# Mutations at the interface between a nanobody and a bacterial acetyltransferase

The target was a bacterial acetyltransferase, possibly a single domain of it, with the sequence: MNDTVLHEQEQLRLAEQVRQACIQAALEGYEMATLSGLCHEGAWEMAVDAMRSLNLQRLLQSGRADQNSSR

The starting nanobody, numbered sequentially along the chain like the target, was: QVQLQESGGGSVQAGGSLRLSCVASGSIDDIFLMDWYRQAPGKQRELVAGIVVTGRTYYGDFVKGRFTISRDNAKNTVYLQMDSLKPEDTAVYYCAARLIPVFGRGEDYWGHGTQVTVSS

The predicted pose of the binder on its target:
Amino acid sequence: MNDTVLHEQEQLRLAEQVRQACIQAALEGYEMATLSGLCHEGAWEMAVDAMRSLNLQRLLQSGRADQNSSR
Amino acid sequence: QVQLQESGGGSVQAGGSLRLSCVASGSIDDIFLMDWYRQAPGKQRELVAGIVVTGRTYYGDFVKGRFTISRDNAKNTVYLQMDSLKPEDTAVYYCAARLIPVFGRGEDYWGHGTQVTVSS
């Protein structure tokens, strides 16, 4: 497997991790708002805010934690 | 682990004002939002107001512009300014801090509560 294919696989893995984090943040933000009694518009805004507030540095470190970060 | 300390509750005549404070300490970097709930005897706890880490604010329907939530990031403190108070605002007011579990740490933290009493 050449180096170009390995690099693309790594990029896809990181992209998938970002996608999953955004989906989870949005779902939890929406649910949090709904349980608080906000309307659907407010719940949508909360979901967007949850995605906006993701700590991308921590997310990228988590994607590398399997290789480097112990403890 | 986040610790929340409410203050500013007390007794006031109808039409008066109070300002509640909630100071957050501990592992506060992951807080997504902080909000206030209230609970009167015999009633369910209900949302009063909240503020998201992005600065967006939201309010319970009964507030109707009488209350304003704000944040002082330098002090890790959220304020609830309550104006035009009514006897039906009498309740214990609770501060909460909520995290969104992207990394498996979905925890909610609650303060002890502060009593607000509004006399006719």

All structures and effects on binding described here were predicted by computation, and none was measured.

## Contacts with target Met32 and Met46

The first design applied Y58W/R98L to the starting nanobody, which served as the initial template. Binder Tyr58, in CDR2, had rested against target Leu38 and Met46, and Arg98, in CDR3, against target Met32. The predicted effect was strongly negative, and the pair was discarded. The nanobody could not be placed reliably on the target, so the new contacts were unknown and neither mutation could be blamed individually.

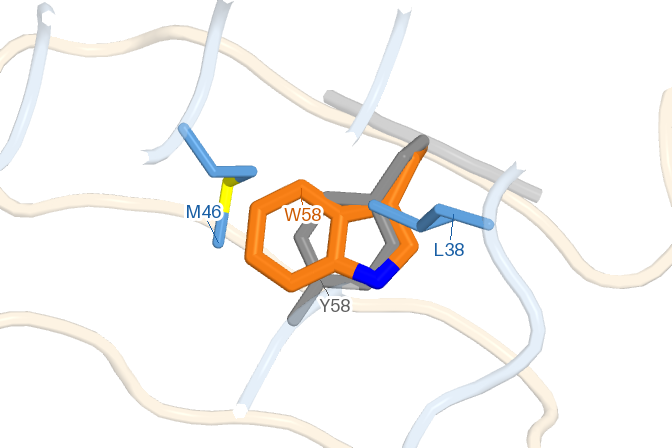
Y58W beside target Leu38 and Met46, with the old side chain in gray, the new one in orange and target residues in blue. Dashes in these pictures mark polar contacts in a single prediction; some don't hold up in repeat predictions, and the text doesn't count them.

F32Y/F103P altered two aromatic residues of the binder. Phe32, in CDR1, had nestled among target Met32, Met46, Asp49, Ala50 and Ser53, while Phe103, in CDR3, had met target Leu59 and Ser62. This design was predicted to impair binding severely and was dropped. Its binding position was again uncertain. A hydroxyl may have been costly to bury at position 32, or proline may have removed needed surface and constrained CDR3.

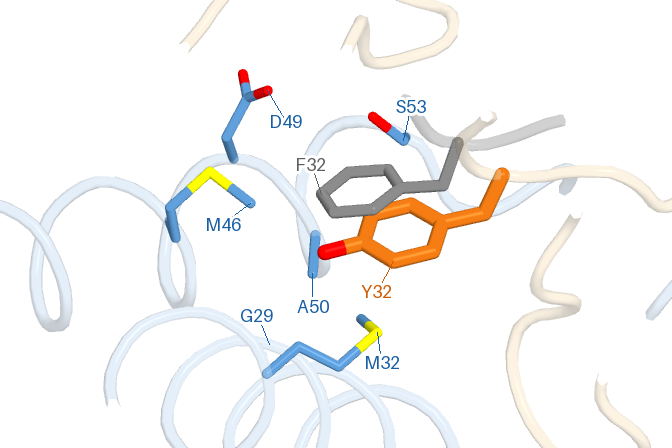
F32Y among target Gly29, Met32, Met46, Asp49, Ala50 and Ser53.

## CDR3 and the CDR2 contact with target Asp49

G104S added a side chain to a CDR3 glycine that had no persistent contact with the target. Predicted binding was essentially unchanged, and the template stood. The serine also stayed clear of the target, but binder Ile100 shifted from target Ala25 and Met32 to Ser53, Val102 reached target Gln24 and Ala25, and Phe103 left target Ser62. These gains and losses may have cancelled out.

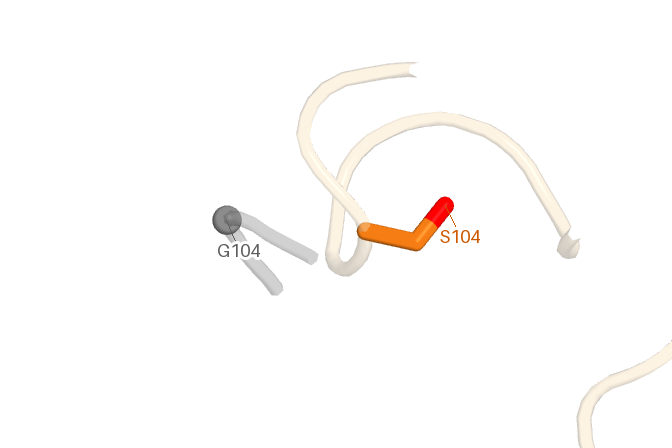
G104S, with the old binder laid onto the new pose and no target residue near enough to draw.

R98W replaced the binder arginine that lay against target Met32. The modelled interface deteriorated, and arginine was retained. No dependable placement emerged, which left the cause unclear, although a broad, rigid indole may fit poorly where a flexible chain had been.

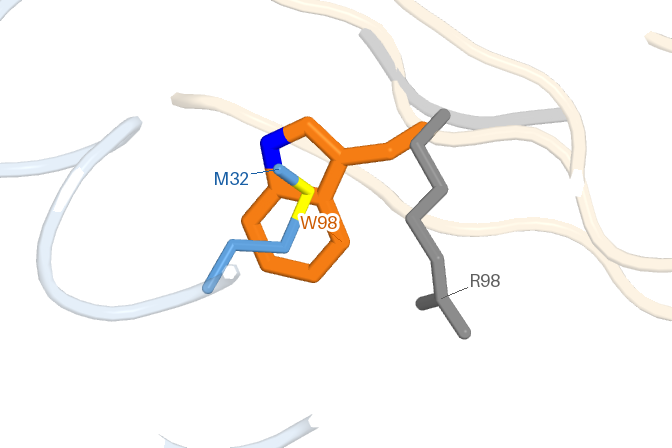
R98W next to target Met32.

In V52R/I100L, the mutated binder residues were Val52 of CDR2, which had contacted target Met46 and Asp49, and Ile100, which had contacted target Ala25 and Met32. The combination was expected to hurt binding and was not kept. Arg52 preserved the valine's contacts and added a salt bridge to target Asp49, while Leu100 moved to target Ala50. Binder Leu33 lost target Met32, and Arg56 no longer lay snugly against target Asp49. The new arginine may have crowded an aspartate that already had a partner.

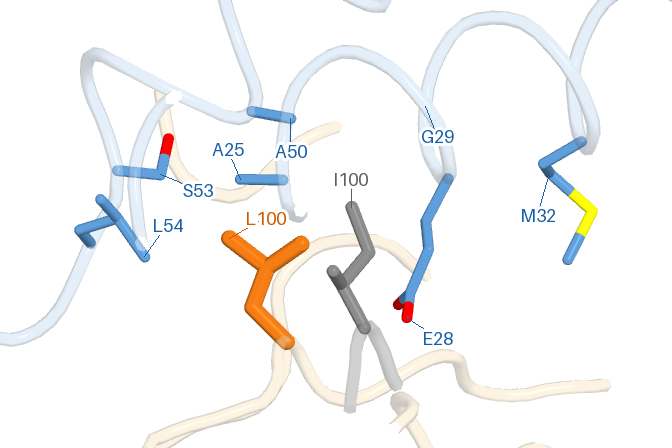
I100L with target Ala25, Glu28, Gly29, Met32, Ala50, Ser53 and Leu54.

D108S removed a negative charge from a CDR3 position that made no lasting contact with the target. The predicted effect was positive, and this design became the template. The contacts did not explain the gain: Ser108 remained off the interface, binder Phe32 lost target Ser53, and Leu33 lost target Met32. Weaker repulsion from the acidic target surface, or a change in loop shape, could have contributed.

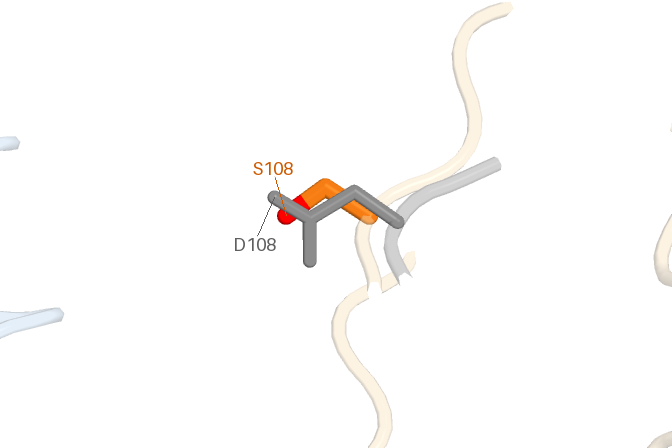
D108S, with no target residue close enough to be shown.

## The tip of CDR3 and its CDR1 neighbours

I100T/F103P was built on the D108S template, where binder Ile100 touched target Glu28 and Met32, and Phe103 touched target Leu59 and Ser62. The modelled interface deteriorated sharply, so the design was set aside. Thr100 now met target Ser53 and Pro103 met target Arg58, while binder Val102 lost target Asn55 and Arg58. New contacts from binder Phe32, Leu33 and Pro101 did not compensate. Both designs containing F103P had fared very poorly, casting suspicion on the proline, though it was never tested alone.

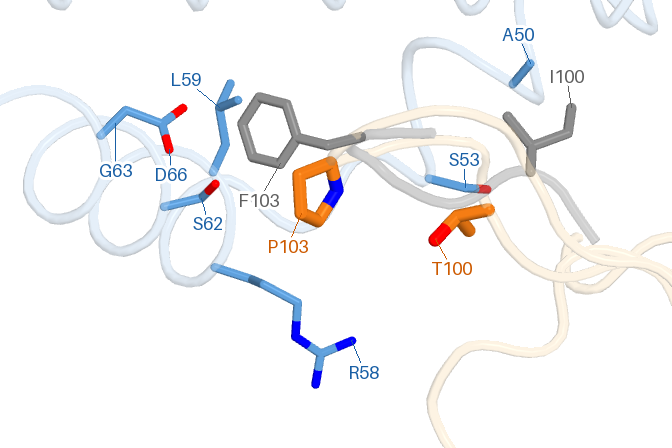
I100T/F103P with target Ala50, Ser53, Arg58, Leu59, Ser62, Gly63 and Asp66.

D30M/R98S changed binder Asp30, the CDR1 residue that formed a salt bridge with target Arg58, together with Arg98, the neighbour of target Met32. Binding was predicted to be impaired, and the template was unchanged. Met30 only grazed target Ser53, whereas Ser98 still reached target Met32. Binder Val52 lost target Met46, and Phe103 lost target Leu59. The broken salt bridge was a plausible cause, but its effect could not be separated from that of shortening residue 98.

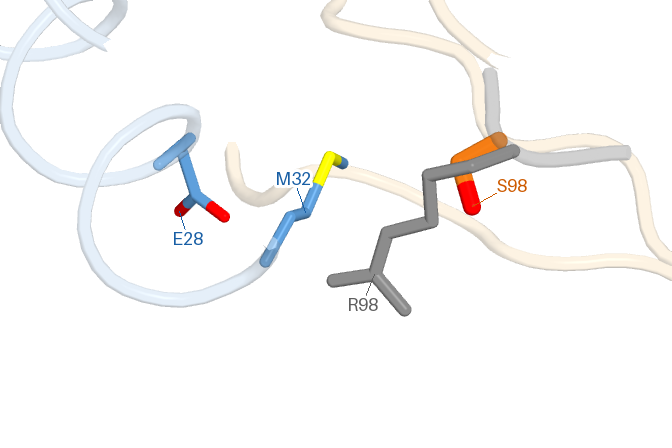
R98S beside target Glu28 and Met32.

F32L/I100L put leucine in place of binder Phe32, then in contact with target Met32, Met46, Asp49 and Ala50, and of Ile100, in contact with target Glu28 and Met32. The pair was expected to hurt binding greatly and was rejected. Leu32 held only target Ala50, Leu100 turned to target Ala25, and binder Thr54 loosened its fit against target Asp49. Leucine was probably too small to span the patch that the phenyl ring had covered, although I100L may have shared the responsibility.

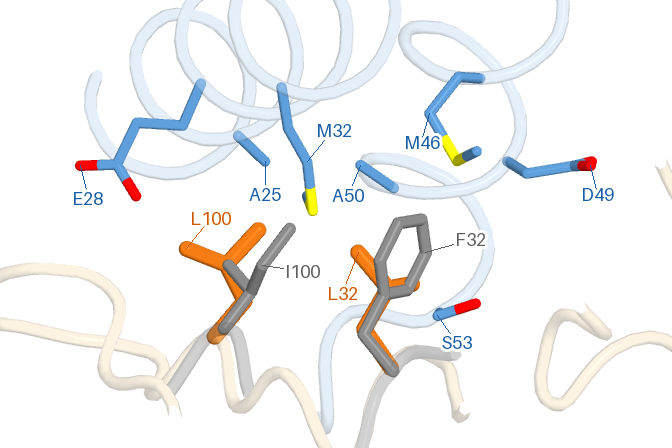
F32L/I100L among target Ala25, Glu28, Met32, Met46, Asp49, Ala50 and Ser53.

R98W was then tested on the D108S template, in which binder Arg98 still adjoined target Met32. Its predicted effect was strongly negative, and it was not adopted. Trp98 contacted target Met32, but binder Phe32 no longer did, suggesting that the indole disturbed the existing fit. Leucine, serine and tryptophan at this position had all appeared in poorer designs, so arginine's combination of reach, flexibility and charge may have mattered.

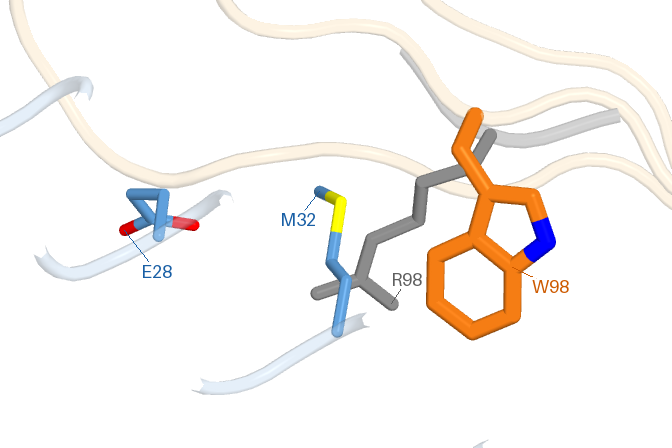
R98W with target Glu28 and Met32.

G104S was also revisited on this template, where the binder glycine again lacked a stable target contact. The mutation was predicted to impair binding and was left out. Ser104 found no steady partner. Binder Pro101 gained target Glu28, but Ile100 lost target Glu28 and Met32, and Val102 lost target Asn55. The serine probably acted indirectly, by changing the backbone conformations open to the loop.

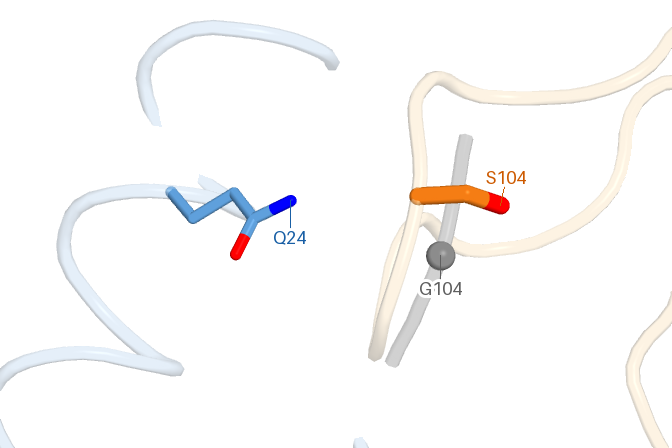
G104S near target Gln24.

## The surface around target Ser36 and Met46

D35E/T57L lengthened binder Asp35, a CDR1 residue that had only brushed target Ser36, and replaced Thr57, a CDR2 residue with no regular target contact. The modelled interface improved, and both mutations entered the template. Glu35 formed a hydrogen bond with target Ser36, while Leu57 stayed out of contact. The extra methylene group probably brought the carboxylate within reach of the serine, though a contribution from T57L could not be excluded.

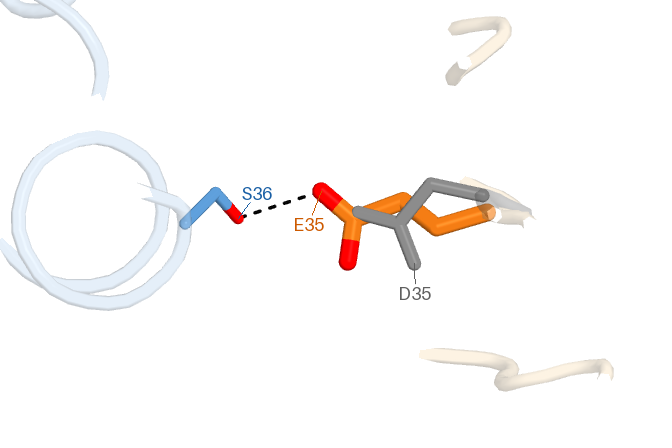
D35E beside target Ser36.

T54I/I100V exchanged binder Thr54, which had leaned on target Asp49 and hydrogen-bonded to it, and shortened Ile100, which lay on target Glu28 and Met32. The predicted effect was negative, and neither mutation was carried forward. Ile54 still touched target Asp49 but had no hydroxyl to offer, and Val100 fell out of steady contact. Binder Arg56 lost its salt bridge to target Glu45, and Val102 left target Arg58 and Leu59, although Phe32 regained target Ser53. Placing a nonpolar group against the aspartate was one likely cost.

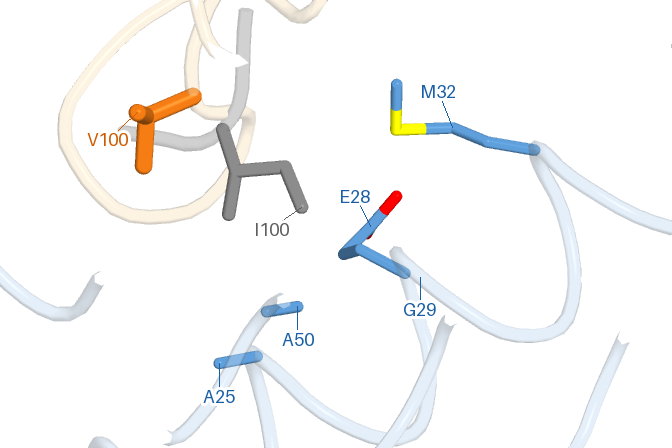
I100V with target Ala25, Glu28, Gly29, Met32 and Ala50.

L33M concerned a CDR1 leucine that rested on target Met46. The modelled interface scarcely changed in quality, so leucine stayed. Met33 reached both target Met32 and Met46, binder Arg98 gained a hydrogen bond to target Ser36, and Arg56 replaced Tyr58 against target Met46. The site appeared to accept either hydrophobic side chain.

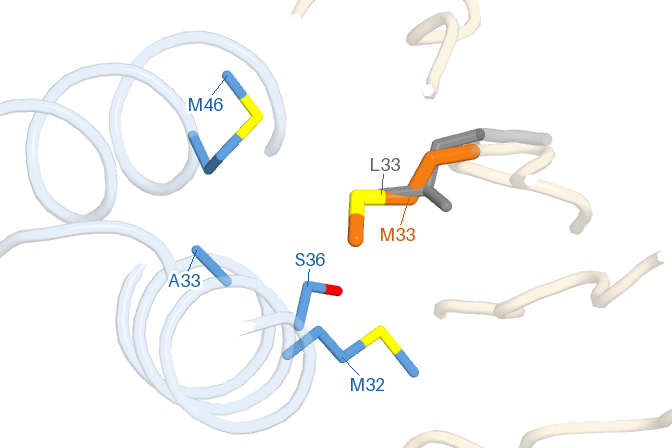
L33M among target Met32, Ala33, Ser36 and Met46.

## CDR3 between target Gln24 and Leu59

I100T/G104S was introduced into the template carrying D35E/T57L/D108S. Binder Ile100 had contacted target Glu28 and Met32, and Gly104 had skimmed target Glu28. Together the mutations were expected to help binding, and the design became the template. Neither new residue touched the target consistently. Instead, binder Pro101 gained target Ala25, Phe32 gained target Ser53, and framework Leu47 gained target Leu38. Binder Val102 left target Arg58 and Leu59, and Gly106 lost a backbone hydrogen bond to target Glu28. The benefit probably came from a resettling of the loop. It appeared to depend on context, since G104S alone had not helped earlier templates and I100T was never isolated.

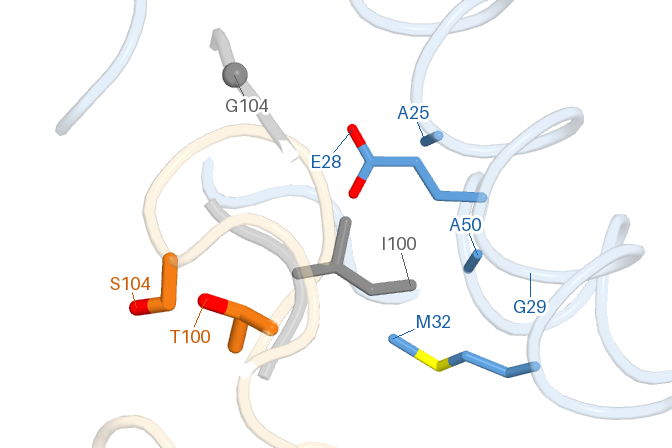
I100T/G104S with target Ala25, Glu28, Gly29, Met32 and Ala50.

V52L/F103Y enlarged binder Val52, which adjoined target Met46 and Asp49, and Phe103, which now lay against target Arg58 and Leu59. The design was predicted to impair binding markedly and was abandoned. Leu52 kept the valine's partners, and Tyr103 added contacts with target Leu54 and Asn55, including a hydrogen bond to the Asn55 backbone. However, the contacts just gained by binder Phe32, Leu47 and Pro101 disappeared, and binder Arg56 approached the like charge of target Arg52. One or both larger side chains may have nudged the nanobody out of position.

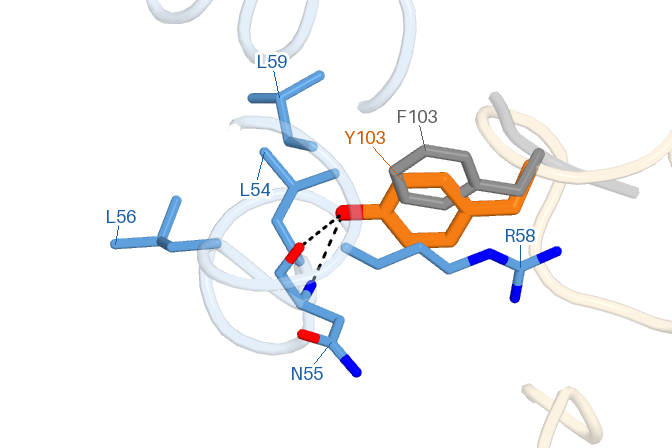
F103Y beside target Leu54, Asn55, Leu56, Arg58 and Leu59.

R105G removed a CDR3 side chain that had made only glancing contact with target Gln24 and Glu28. The predicted effect was neutral, and the template was retained. Gly105 remained at the fringe of target Glu28, and binder Phe32 lost target Ser53. The arginine seemed to contribute little, despite the nearby acidic residue.

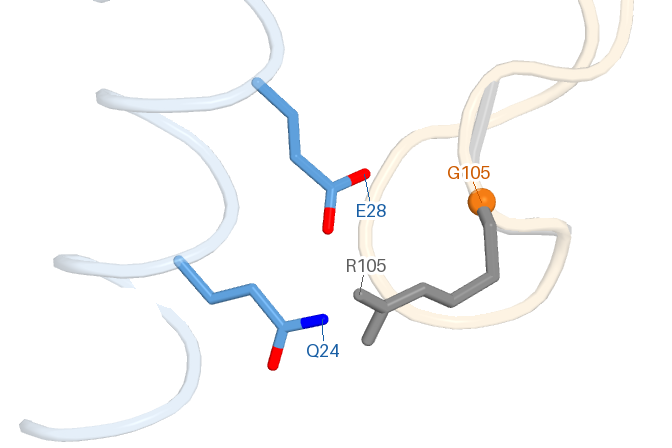
R105G near target Gln24 and Glu28.

## What the predictions favored

The best design overall carried D35E/T57L/I100T/G104S/D108S. Its interface was modelled with confidence, and its predicted binding was far better than that of the starting nanobody.

Its sequence was: QVQLQESGGGSVQAGGSLRLSCVASGSIDDIFLMEWYRQAPGKQRELVAGIVVTGRLYYGDFVKGRFTISRDNAKNTVYLQMDSLKPEDTAVYYCAARLTPVFSRGESYWGHGTQVTVSS

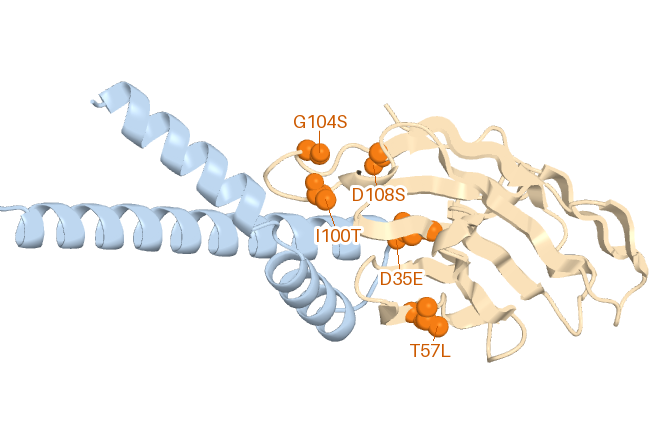
The final complex, with the target in pale blue, the binder in pale orange and the side chains that differ from the start as orange spheres.

The predictions favored hydrophobic cover for target Met32 and Met46, centred on binder Phe32 and supported by leucine or methionine at 33, a compact Val52, and Tyr58. Binder Tyr58 and Leu47 covered target Leu38. In CDR3, Pro101 and Val102 lay across target Ala25 and its neighbours, with a backbone hydrogen bond from Val102 to target Glu28, while Phe103 rested on target Arg58 and Leu59.

Around these contacts, the models preferred matched polar partners. Binder Asp30 paired with target Arg58, the Thr54 hydroxyl and Arg56 engaged target Asp49, and Glu35, Tyr37 and Arg98 hydrogen-bonded to target Ser36. Away from direct contact, serine was favored over aspartate at binder position 108, and Thr100 with Ser104 was favored as a pair.

The clearest mutation to avoid was tryptophan at binder position 98. Evidence from paired mutations also argued against replacing Phe32 or Phe103, enlarging Val52 or Tyr58, and removing the polar groups of Asp30 or Thr54. An added hydrogen bond or salt bridge did not guarantee better predicted binding when contacts elsewhere were lost.